Nanobody design against a plasmid stabilization protein from Cyanophyceae

The nanobody covers a patch of this cyanobacterial plasmid stabilization protein where a strand near the N-terminus meets a helical surface. The strand offers backbone hydrogen bonds, and the helices present hydrophobic side chains bordered by charged and polar ones.

Target sequence: MRRYIISVPALQDLQEIIDYFAQTNVETGDKFINKFDAWCQKLRSFPAIGKRYNGVYPGLRGVLIDEYIMFYRVTDDLVEIVRIVHGKRDLLSLFQ

Starting nanobody: DVQLVESGGGVVQPGGSLRLSCVASGYRYAFIDMGWYRQAPGKEREKVAHILLVNRTNYADSAKGRFTISRDESKNTVYLQMNSLRPEDTAAYYCRAQQGSLGDYYWGQGTLVTVSS

Folding the sequences together gives this model.
């Protein structure tokens, strides 16, 4: 079973999402955090479950959390959470 | 390498207050759990408070209502505000940070808190 880690940009993304929900619906924010945590644990066992986003960045995968995509990469020992972004955003500009 | 440096310990009278700080450096990835532990002479190290992703907090029963953990994410610094201090709070206080889901724990060197009349 791989361990997971969270990049600093991904933590910043998560904080911004939760701050947004704090202004609109605190309960939705709590549920979002729970879904995020559950996905992190699931990816330790099933790292290949997420959709491939090679057109955005080589080796990139993602899973959906509500209207957001949690992007991650997989190595032999590790699942790295890279970014968490709204699905309507220009994804190509995000990674360069 | 990851280093944690605590500060803010000292000697205070019962009922007094102290604010502990823990500054993290040398990290590549976010910490998923940061917190404070304490160890009094002759006792086992015990959890006091910890702060998780997105400022979710957890407190030991002995700390609830008196201590507040908080974080400044821009500086990756964790604070423990300790109010209404009692002699039984006398201990070395250690910062601990967890970077990954498995086994990546880092400890600071500790800061001494003495509560005496």

Nothing here is measured: all structures and effects on binding come from computation. Numbering is sequential along each chain and follows no antibody scheme.

At the start, the binder's Ala30 (CDR1) and Ser101 (CDR3) pair with the backbone of target Ile6 and Tyr4, respectively. CDR2 rests mainly on the helices, and binder Asp104 forms a salt bridge with target Arg3. Each step makes its swaps in the running best, initially the starting nanobody.

1. Swapping Tyr29 to His in CDR1 gives a predicted loss. The tyrosine lies against target strand residues Ile5 and Glu80. A smaller, more polar ring may cover them less well, but the variant has no reliable pose in which to check this. Tyr29 stays.

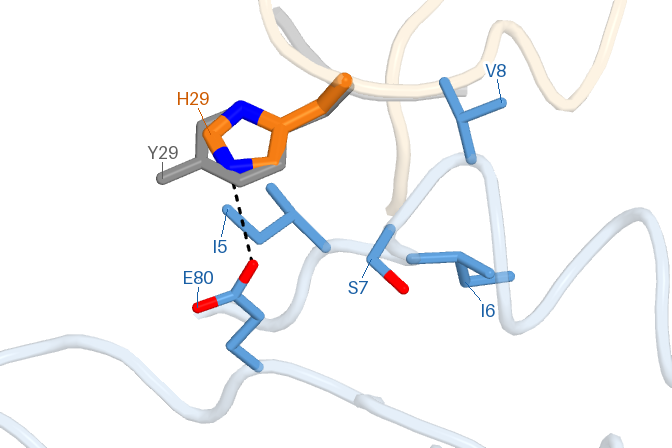
Tyr29 to His near target Ile5 and Glu80, with the old side chain gray, the new one orange and target residues blue. Dashes in these pictures mark polar contacts in a single prediction; the text goes by what most predictions agree on, which may be fewer bonds.

2. Gly100 to Ser in CDR3 leaves predicted binding about the same. Glycine only grazes target Tyr4 and Ile5, while serine rests against target Arg3. There seems to be room for a small side chain but little benefit, and the swap is not kept.

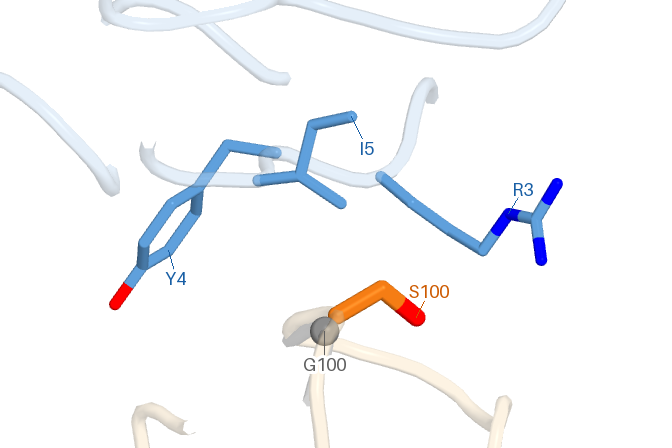
Gly100 to Ser beside target Arg3, Tyr4 and Ile5.

3. Val54 to Gly and Arg56 to Gly, made together in CDR2, are expected to hurt. Val54 sits against target Leu14, Ile18 and Ile33. Arg56 touches target Ile33, hydrogen-bonds to Asn34 and the Asp30 backbone, and forms a salt bridge with Asp37. The variant cannot be placed with confidence. Stripping both side chains plausibly costs the loop its hold on the helices, though their shares cannot be separated. Both swaps are dropped.

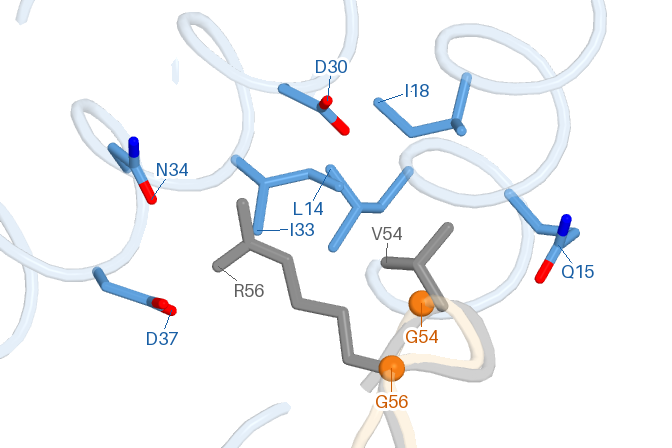
Val54 to Gly and Arg56 to Gly, laid onto the earlier pose, with target Leu14, Ile33, Asn34 and Asp37.

4. With Leu102 to Glu in CDR3, the modelled interaction gets stronger. Leucine lies against target Arg3 and Arg44, whereas glutamate forms a salt bridge with Arg44. A carboxylate likely suits this positively charged corner better than a hydrocarbon does. Glu102 joins the running best.

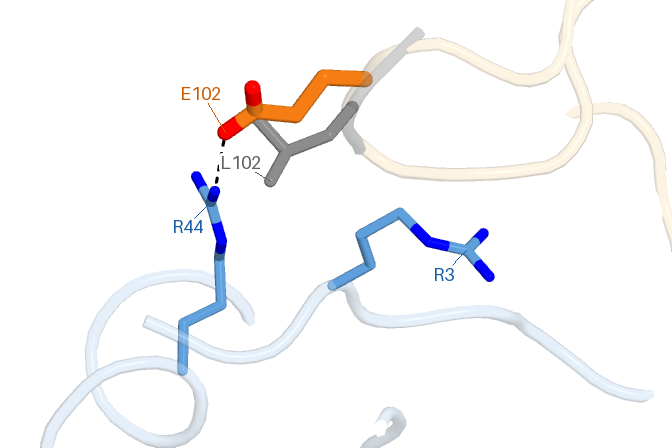
Leu102 to Glu with target Arg3 and Arg44.

5. Gly100 to Trp with Ser101 to Val is predicted to destabilize the complex. Gly100 skims the target strand, while Ser101 hydrogen-bonds to the backbone of target Tyr4 and touches Arg44. No dependable pose emerges. The bulky indole or the branched valine could disturb this close approach, and neither is carried forward.

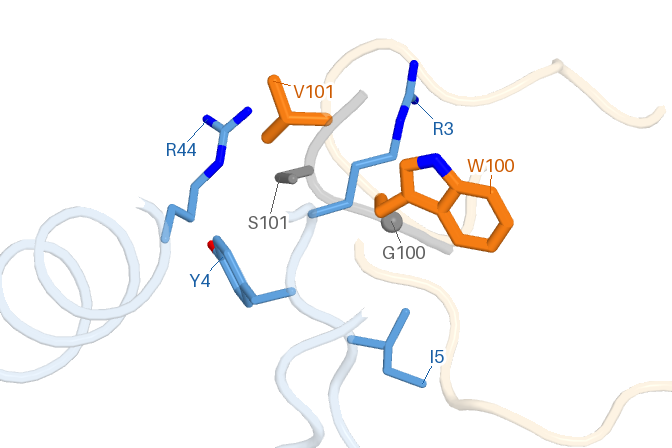
Gly100 to Trp and Ser101 to Val near target Arg3, Tyr4, Ile5 and Arg44.

6. Tyr29 to Asn is expected to reduce affinity. A short amide probably cannot replace the broad ring over target Ile5 and Glu80, although the variant's placement is uncertain. The running best is unchanged.

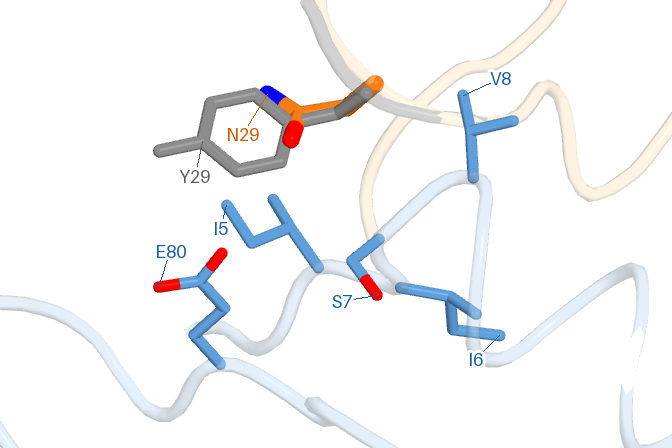
Tyr29 to Asn with target Ile5 and Glu80.

7. Gly100 to Ser, now alongside Glu102, again makes no appreciable predicted difference. Serine trades glycine's faint contact with the strand for packing against target Arg3, and binder Ile32 shifts from target Ile6 to Tyr4. Gly100 stays.

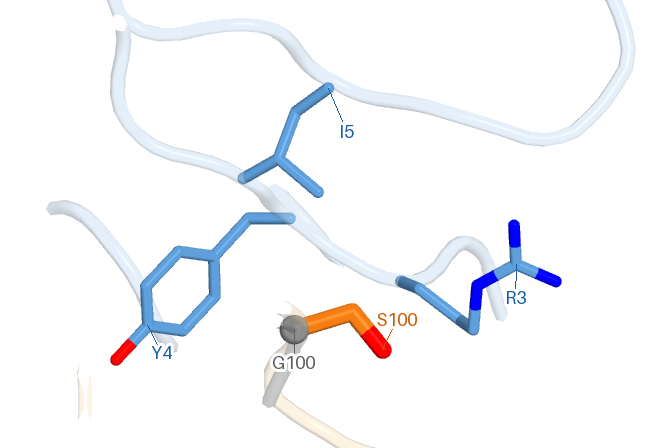
Gly100 to Ser next to target Arg3, Tyr4 and Ile5.

8. Val54 to His brings a predicted gain. Histidine keeps valine's contact with target Ile33, gives up Leu14 and Ile18, and hydrogen-bonds to Asp37. Elsewhere, target Ile6 gains binder Tyr29 as a partner at the expense of Ile32 and Leu53, and binder Arg56 leaves target Ile33. A ring that can both pack and hydrogen-bond may suit this boundary between hydrophobic and acidic surface. His54 is carried forward.

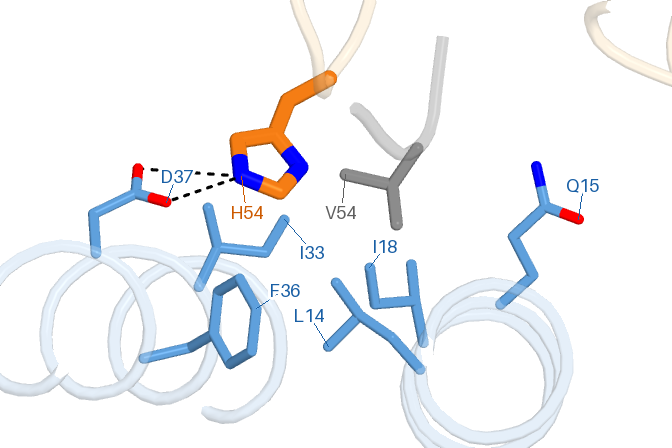
Val54 to His among target Leu14, Ile18, Ile33 and Asp37.

9. Tyr29 to Ser produces a large predicted loss. In the running best, the tyrosine spans target Ile5, Ile6, Ser7 and Glu80. Serine is presumably too small to cover that stretch, and the model finds no convincing arrangement for the complex. The swap is dropped.

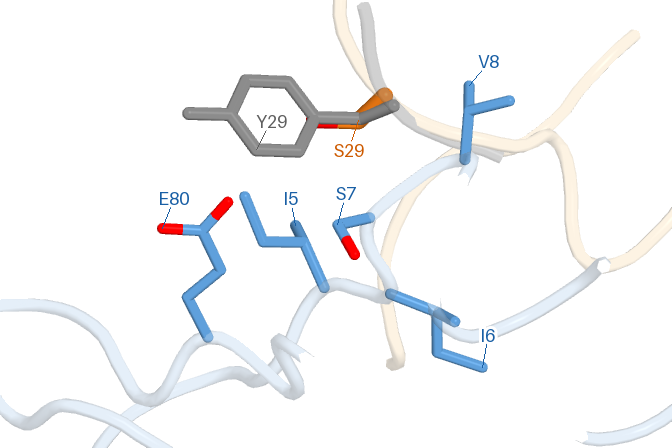
Tyr29 to Ser with target Ile5, Ile6, Ser7 and Glu80.

10. After Tyr29 to Val, the modelled interaction gets much weaker. The new contacts are unresolved, but the result suggests that a small hydrophobic group cannot stand in for the ring along the target strand. Tyr29 remains.

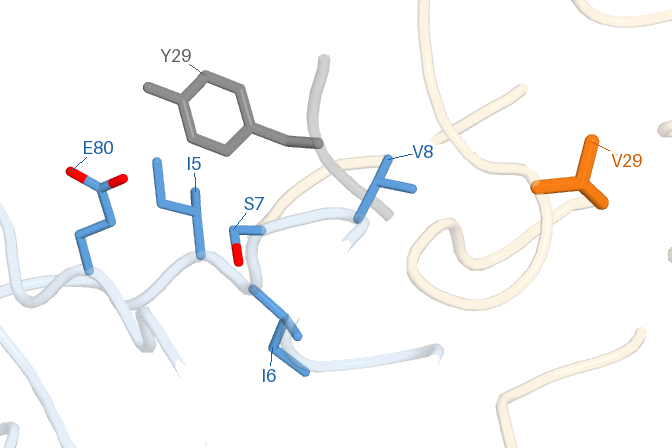
Tyr29 to Val, laid onto the earlier pose, near target Ile5, Ser7 and Glu80.

11. Tyr29 to Ile is expected to hurt badly. This variant also lacks a trustworthy pose and is set aside. Isoleucine adds bulk over valine to no avail, so the surface around target Ile5 and Glu80 may need tyrosine's flat shape, reach or hydroxyl.

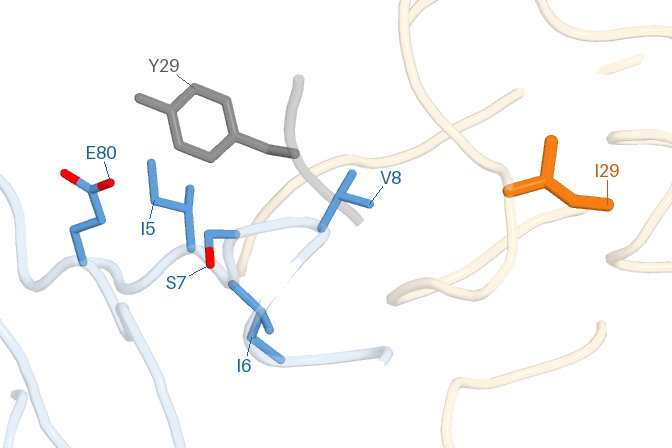
Tyr29 to Ile, laid onto the earlier pose, beside target Ile5, Ile6 and Glu80.

12. Ser101 to Thr is predicted to destabilize the complex. Threonine still touches target Tyr4, but it loses serine's hydrogen bonds to that residue's backbone and the contact with target Arg44. The extra methyl group probably keeps CDR3 from seating against the strand. Ser101 is retained.

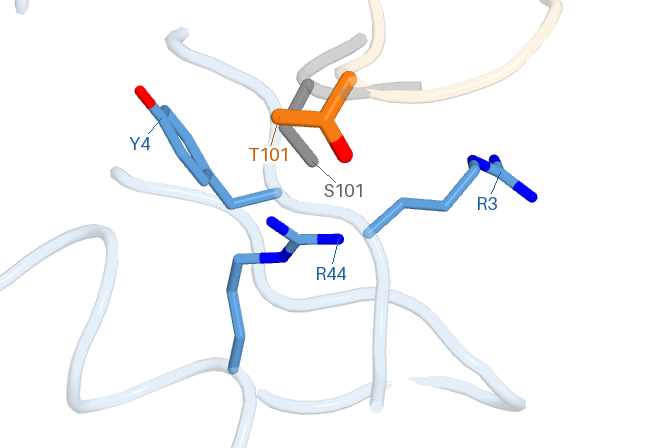
Ser101 to Thr with target Arg3, Tyr4 and Arg44.

13. His54 to Ile is predicted to be roughly neutral. The hydrogen bond to target Asp37 goes, and isoleucine nestles against Leu11, Leu14, Gln15 and Ile33. Binder Ile32, Leu53 and Arg56 gain packing with target Ile6, Phe36 and Asn34, respectively, while binder Tyr29 loses Ile6. Broader packing appears to offset the lost polar contact. The running best keeps His54.

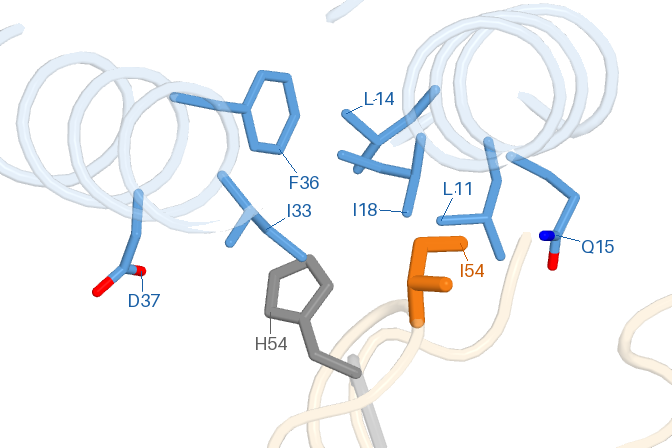
His54 to Ile among target Leu11, Leu14, Gln15, Ile33 and Asp37.

14. Gly100 to Glu is expected to reduce affinity sharply. Where glycine hardly meets the strand, glutamate lies against target Arg3 and Ile5 and forms a salt bridge with Arg3. Binder Asp104, however, loses its own bridge to that arginine. The new pair thus seems only to replace an existing one, perhaps while crowding negative charge into CDR3. The swap is discarded.

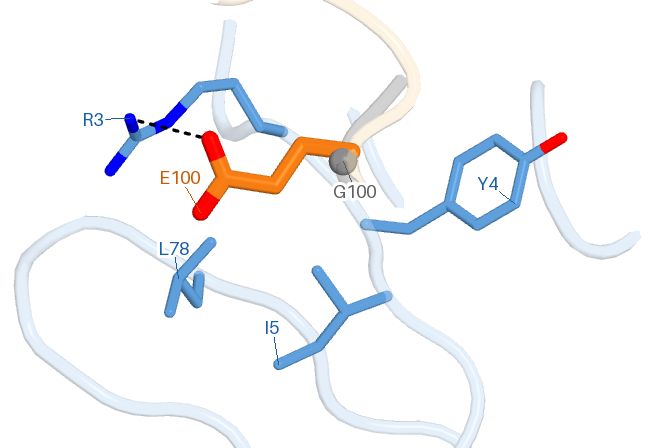
Gly100 to Glu near target Arg3, Tyr4, Ile5 and Leu78.

15. His54 to Lys gives a large predicted loss. Histidine touches target Ile33 and bonds to Asp37, whereas the lysine variant cannot be positioned reliably. Since valine, histidine and isoleucine all fare better, a long, charged side chain may be a poor fit for this partly hydrophobic site, even with an aspartate nearby. His54 stays.

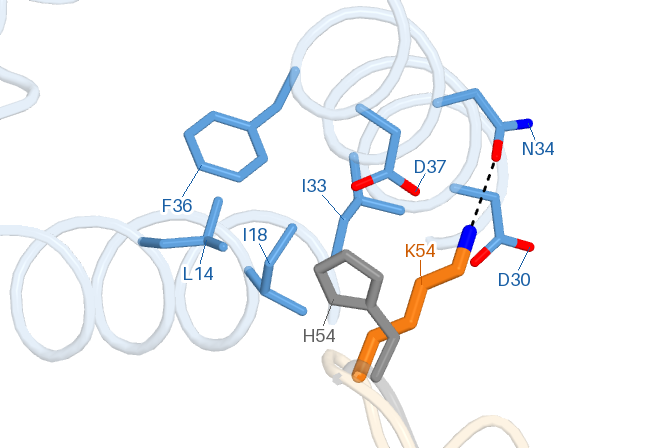
His54 to Lys with target Leu14, Asp30, Ile33 and Asp37.

16. With Tyr29 to Phe and Leu53 to Tyr together, the modelled interaction gets far weaker. Phe29 keeps target Ile5 and Glu80 but loses Ile6 and Ser7. Leu53 only brushes target Ile6 and Leu11, while Tyr53 presses against both, reaches Leu14 and Phe36, and makes hydrogen bonds with Gln15 and Asp37. Framework Lys75 loses target Leu11. The richer contacts at position 53 do not explain the outcome, and the cost could lie in either swap. Neither is kept.

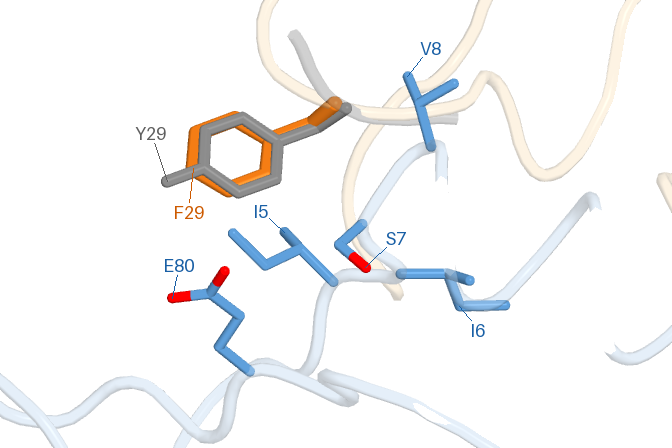
Tyr29 to Phe beside target Ile5, Ile6, Ser7 and Glu80.

17. Tyr29 to Arg is predicted to destabilize the complex severely. Arginine could in principle pair with target Glu80, but no credible pose supports that. Its flexible, charged side chain is likely a poor substitute for a ring lying over target Ile5, Ile6 and Ser7. Tyr29 is retained.

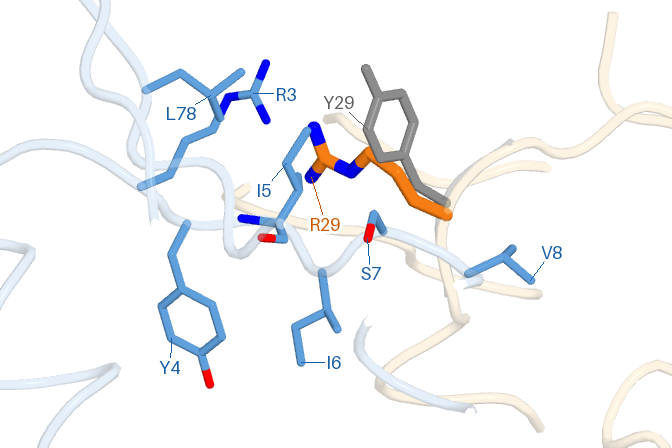
Tyr29 to Arg, laid onto the earlier pose, with target Ile5, Ile6, Ser7 and Leu78.

18. Tyr27 to Arg in CDR1 with Leu53 to Ile in CDR2 is expected to enhance affinity. Tyr27 rests on target Val8, whereas Arg27 only skims Val8 and Leu11. Ile53 turns leucine's glancing contact into packing against target Ile6, Leu11 and Leu14. Binder His54 now also leans on target Asp37, and binder Arg56 regains Ile33 and the Asp30 backbone, while framework Lys75 loses Leu11. Better seating of CDR2 is a plausible cause, but this step isolates neither swap. Both enter the running best.

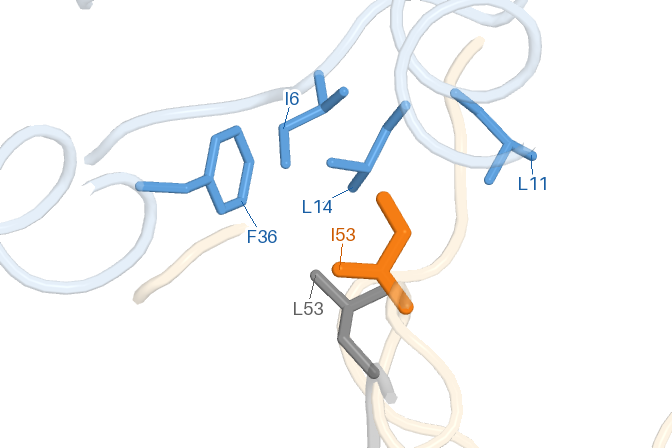
Leu53 to Ile among target Ile6, Leu11, Leu14 and Phe36.

The best design overall comes from step 18 and carries Tyr27 to Arg, Leu53 to Ile, Val54 to His and Leu102 to Glu. It shows a large predicted gain over the start, with moderate confidence in the modelled interface.

Final nanobody: DVQLVESGGGVVQPGGSLRLSCVASGRRYAFIDMGWYRQAPGKEREKVAHILIHNRTNYADSAKGRFTISRDESKNTVYLQMNSLRPEDTAAYYCRAQQGSEGDYYWGQGTLVTVSS

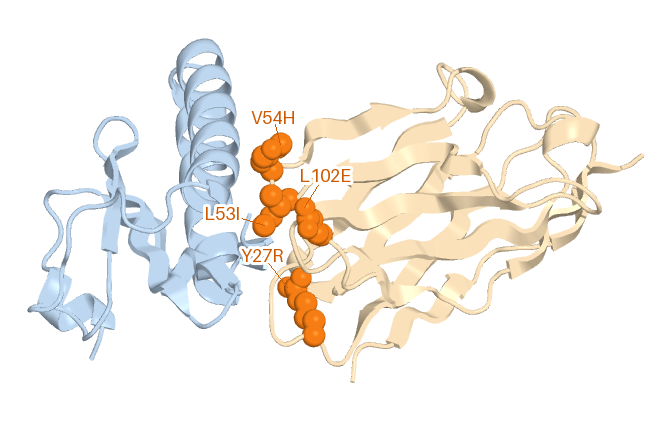
The whole final complex, with the target pale blue, the binder pale orange and the side chains that differ from the start as orange spheres.

Along the target strand, the predictions favor a binder that keeps the backbone pairing of Ala30 and Ser101 with target Ile6 and Tyr4. They favor tyrosine at position 29, over target Ile5 and Glu80, where every lone replacement tried is expected to hurt. CDR3 does best with glycine or serine at 100, serine at 101, and acidic residues at 102 and 104 facing target Arg44 and Arg3.

On the helices, the predictions favor histidine or isoleucine at 54 and isoleucine at 53, the latter tested only alongside Arg27. Binder Arg56 supplies polar contacts with target Asp30 and Asn34. The modelled results argue against threonine at 101, lysine at 54, glutamate at 100, and the pairs Gly54 with Gly56, Trp100 with Val101, and Phe29 with Tyr53. An opposite charge nearby on the target is not enough to justify a charged swap, especially if that charge already has a partner.